The target is bacterial holo-[acyl-carrier-protein] synthase.

Target sequence: MIVGVGIDTVELDRIERAMKRWPRFLDRILTPREKGKVEGRVDRVAARWAAKEALFKALDPPSRGLRMGWRDVEVMSISSGRPFFVLKGRVRRYVRARNLRLHLSLSHDRGRAVALVLAQGGPRSRTGKGLGL

Starting minibinder sequence: SREEQFRRVEELFRDIILRYADTLSAEELVESFFARARERGFESEDLRAVVERLADAFLRAMSQ

All structures and binding effects described here are computed predictions, not measurements.

## Design 1: R53M

R53M, in the binder's third helix, is predicted to bind better than the starting design. The arginine touches target D109, while methionine lies against target H108, D109, R112 and V114. A flexible, nonpolar side chain probably suits this surface, which combines a valine with a positively charged arginine. In helix 1, binder E3 also gains a salt bridge to target R14, and binder F6 reaches target T9 and E11. R53M is carried forward.

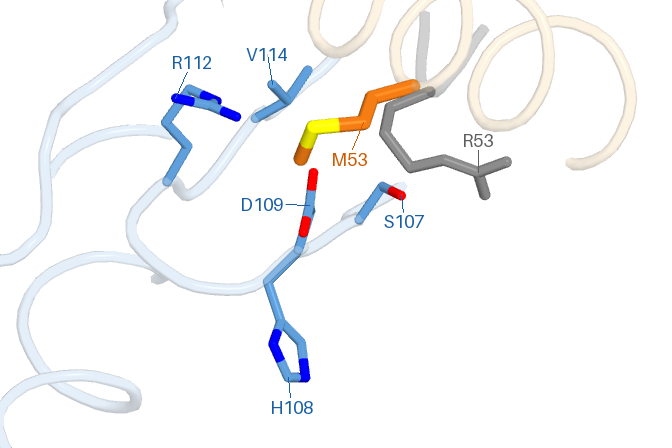
R53M beside target H108, D109, R112 and V114, with the old side chain in gray, the new one in orange and target residues in blue. Dashes in these pictures mark polar contacts in a single prediction; the description keeps to bonds found in a majority of the models.

## Design 2: F13M, I17A, L54G

Combining F13M and I17A in helix 1 with L54G in helix 3 has a strongly negative predicted effect relative to the best design so far. Binder position 13 keeps target I7 but loses L116, and A17 still meets target V5. Glycine at 54 gives up the leucine's contacts with target I7 and V114. Lost hydrophobic bulk and glycine's tendency to loosen helices are likely causes, though the mutations cannot be separated. None is kept.

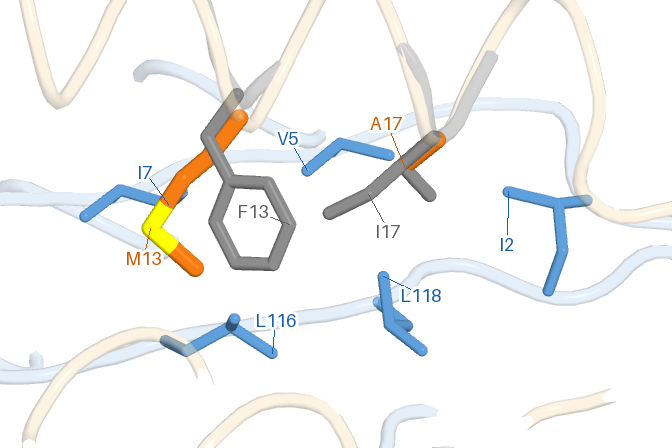
I17A and F13M near target V5, I7 and L116.

## Design 3: D22F

With D22F, in the loop after helix 1, the design is predicted to bind worse. The aspartate only grazes target M1, and phenylalanine finds no lasting partner. Binder R14 even gains a hydrogen bond to the backbone of target V5, so the contacts do not explain the decline. D22 stays.

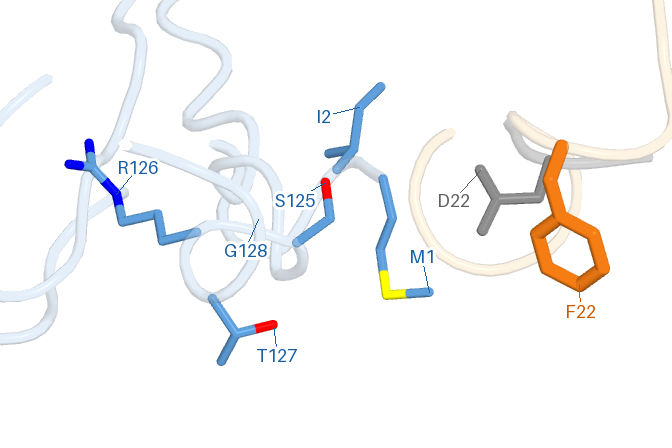
D22F with target M1, I2 and S125 to G128.

## Design 4: R2K, D15M, R60Y

The predicted effect of R2K and D15M in helix 1 plus R60Y in helix 3 is neutral. Binder position 2 loses its salt bridge to target E11, leaving lysine near the like charge of target R112. Position 15 has no stable contact either way. Tyrosine at 60 trades a hydrogen bond to the target L106 backbone for contact with S105. Meanwhile, binder A57 reaches target L116 and binder Q64 hydrogen-bonds to target R82. Gains and losses may cancel, and the mutations are dropped.

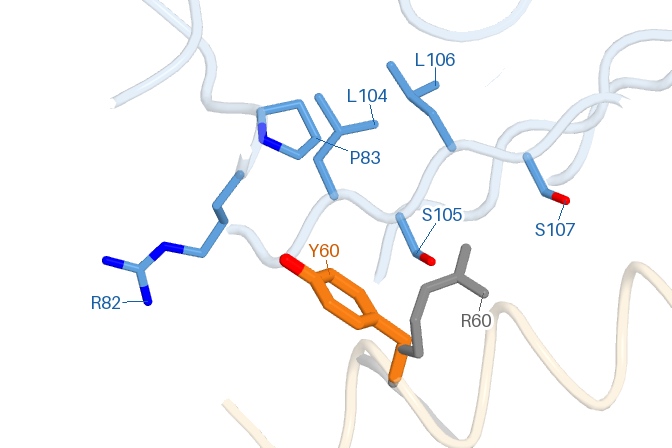
R60Y near target R82, S105 and L106.

## Design 5: F6I, A21L, F58I

F6I in helix 1, A21L in the following loop and F58I in helix 3 give a design predicted to bind much worse. Binder F6 spans target T9, E11 and R112, whereas isoleucine reaches only T9. Position 21 still meets target I2, and position 58 still meets target L116 and L118. Salt bridges from binder E3 to target R14 and from binder E10 to target K57 disappear. Losing the aromatic rings may be the cause, but neither change is tested alone. All three are discarded.

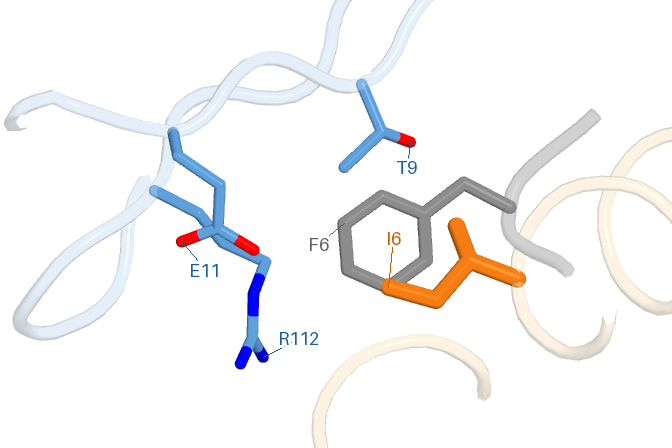
F6I beside target T9, E11 and R112.

## Design 6: E10W

E10W, in helix 1, has a large negative predicted effect. The glutamate lies against target I7 and D8, hydrogen-bonds to the side chain and backbone of T9, and forms a salt bridge with K57. Tryptophan touches target I7 and T9 without those polar bonds. Binder F6, M53 and L54 also lose contacts, suggesting that the bulky ring disturbs how both helices sit. E10 stays.

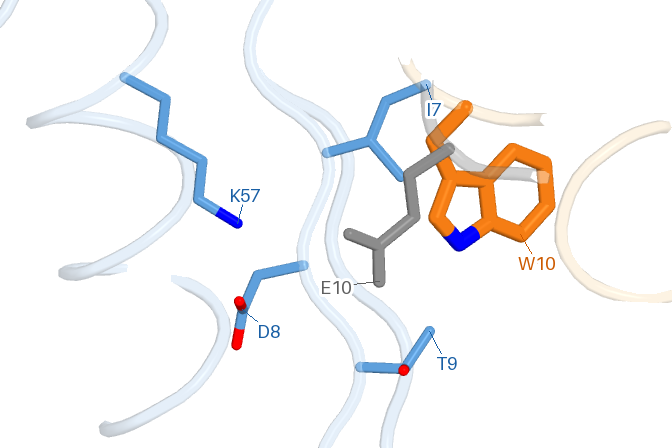
E10W among target I7, D8, T9 and K57.

## Design 7: E10I

At the same position, E10I is predicted to bind about as well as the best design so far. Isoleucine keeps only the contact with target I7, losing the polar bonds but also the charge repulsion from target D8. Since isoleucine is tolerated, tryptophan's penalty more likely comes from its size than from the missing bonds. E10I is not adopted.

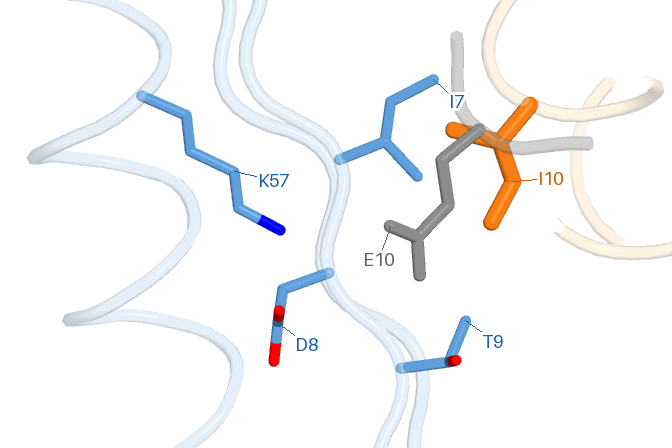
E10I among target I7, D8, T9 and K57.

## Design 8: R19A

R19A, late in helix 1, leaves predicted binding essentially unchanged. Neither side chain makes a persistent contact with the target, which fits the neutral result. The binder retains R19.

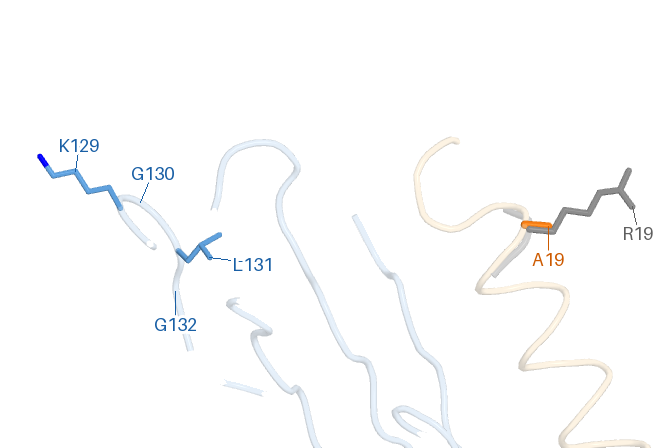
R19A with target K129 to G132.

## Design 9: F6L, L18M, F58I

A design with F6L and L18M in helix 1 and F58I in helix 3 is predicted to bind far worse. Methionine at 18 adds target V3 to the existing G4 and V5 contacts, but binder positions 6 and 58 both lose their hold on the target. Binder E10 also loses its hydrogen bond to the target T9 backbone. As in design 5, replacing both phenylalanines with smaller aliphatic residues is a plausible cause. The set is dropped.

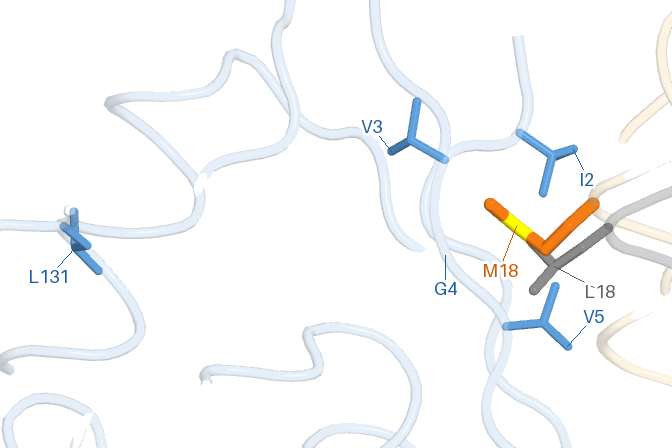
L18M beside target V3, G4 and V5.

## Design 10: R60L

The predicted effect of R60L, in helix 3, is negative. Arginine donates a hydrogen bond to the backbone of target L106, which the leucine side chain cannot do, and leucine only brushes target S105. Binder F6 and M53 lose contacts too. The missing bond may contribute, although tyrosine also lacks it in neutral design 4, where closer contact with S105 or the other mutations may compensate. R60 stays.

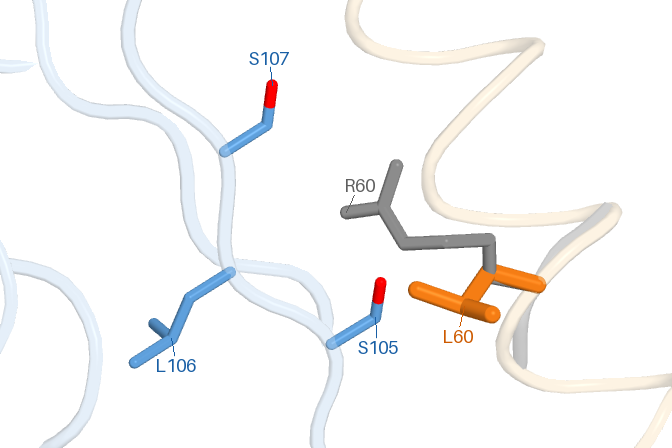
R60L beside target S105, L106 and S107.

## Design 11: F58W

F58W, in helix 3, makes no clear difference to predicted binding. Tryptophan keeps the phenylalanine's contacts with target L116 and L118 and extends to I2. The site seems to have room for a larger ring without rewarding it, and F58 remains.

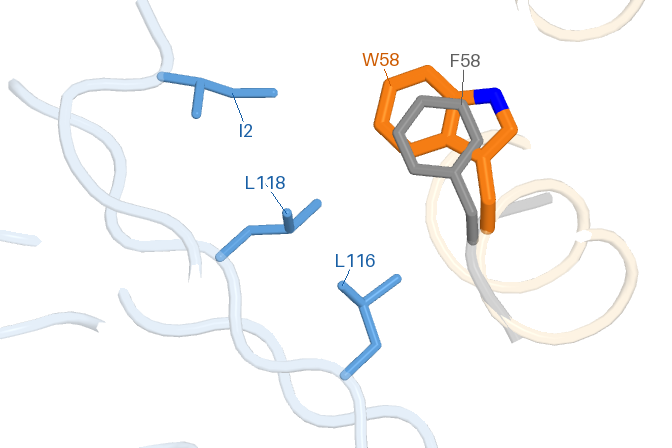
F58W near target I2, L116 and L118.

## Design 12: A26P, A49S, A61I

With A26P in helix 2 and A49S and A61I in helix 3, the design is predicted to bind better. Alanine at 61 reaches only target L118, while isoleucine covers H103, L104, S105, L116 and L118 across the target's strands. Binder I17 and A57 gain contact with target L118 and L116, respectively, though binder M53 loses target R112. Position 26 has no stable target contact, and serine at 49 only skims target D109, R110 and R112.

Fuller hydrophobic packing at 61 is the likeliest explanation, but no design isolates it. All three mutations join R53M in the new best design so far.

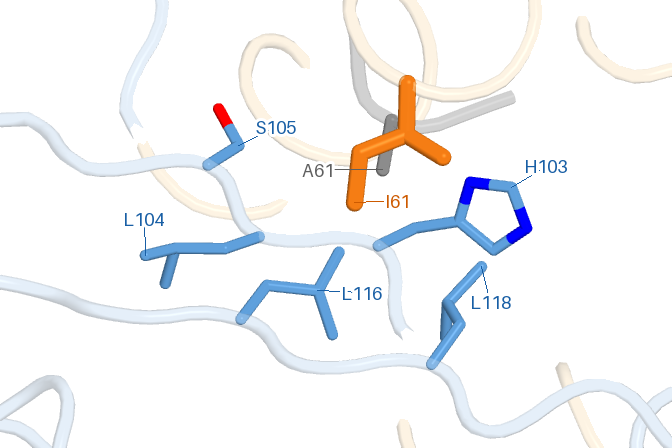
A61I against target H103, L104, S105, L116 and L118.

## Design 13: E3R

E3R, a charge reversal in helix 1, has a neutral predicted effect relative to design 12. The salt bridge to target R14 gives way to a glancing contact, and binder E45 loses its bridge to target R110. These charge pairs appear to contribute little. E3R is not kept.

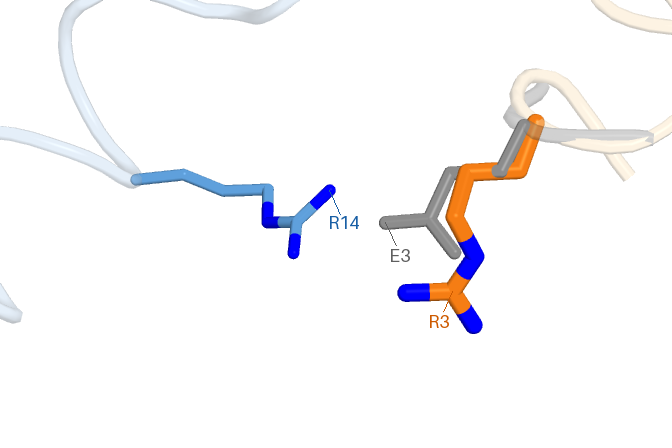
E3R beside target R14.

## Design 14: R2V, E10D, L18V

Together, the helix 1 mutations R2V, E10D and L18V have a strongly negative predicted effect. Valine at 2 cannot form the salt bridge to target E11. The shorter aspartate at 10 keeps target I7 and the hydrogen bonds to T9 but no longer reaches D8 or K57, and position 18 still touches target V5. Each lost bridge is also absent from an earlier neutral design, so the contacts do not fully explain the drop. Shortening three side chains at once may have a cumulative cost. None is retained.

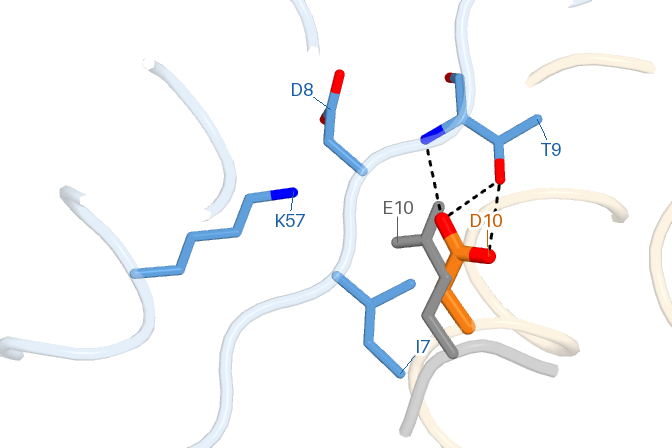
E10D among target I7, D8, T9 and K57.

## Design 15: S49K

S49K, in helix 3, is predicted to bind about the same as the best design so far. Like serine, lysine makes only light contact around target D109 and R112. That arginine regains contact with binder M53 but loses binder F6, and the salt bridges made by binder E3 and E45 again vanish without clear cost. S49 stays.

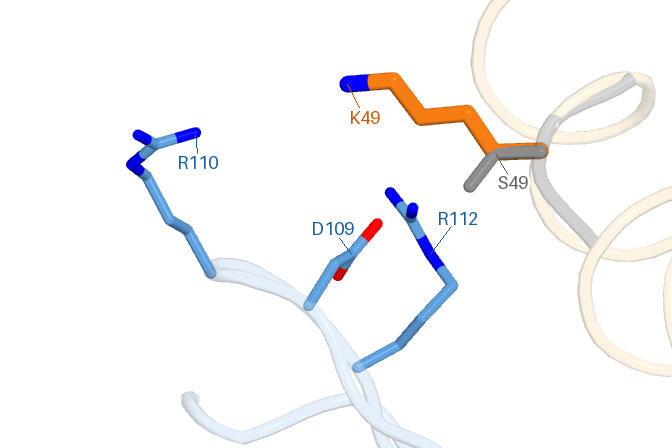
S49K near target D109, R110 and R112.

## Design 16: E10R

For E10R, in helix 1, the predicted effect is neutral. Arginine still lies against target I7 and D8 and hydrogen-bonds to T9. It faces a like charge at target K57 instead of D8, so either charge at this position may meet a mix of attraction and repulsion. The mutation is not carried forward.

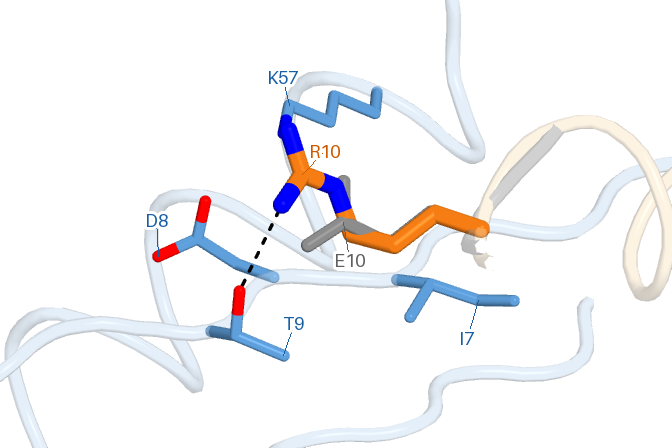
E10R among target I7, D8, T9 and K57.

## What the predictions favor

Design 12 is the best overall. It carries A26P, A49S, R53M and A61I and is predicted to bind much better than the starting design, with a confidently modelled interface.

Final sequence: SREEQFRRVEELFRDIILRYADTLSPEELVESFFARARERGFESEDLRSVVEMLADAFLRIMSQ

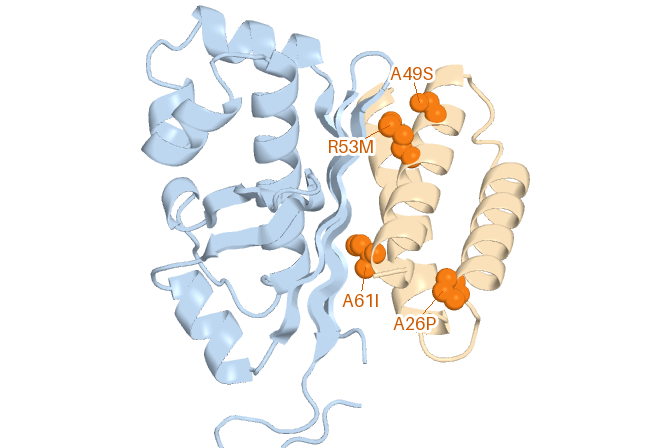
The final complex, with the target in pale blue, the binder in pale orange and side chains that differ from the start as orange spheres.

The predictions favor a binder that covers the target's strands with hydrophobic side chains from helices 1 and 3. Methionine at 53, against target S107 to D109 and V114, has the most direct support. Isoleucine at 61, over target H103 to S105, L116 and L118, is favored as part of a combination. Grouped mutations also suggest keeping aromatic rings at binder positions 6 and 58, and substantial nonpolar residues at 13, 17 and 54, facing target V5, I7 and V114.

Charge appears more negotiable. Binder position 10 accepts glutamate, isoleucine or arginine, and positions 3, 19 and 49 tolerate the changes tried, although arginine is preferred to leucine at 60. The predictions argue against tryptophan at 10, phenylalanine at loop position 22, and shrinking several interface side chains at once.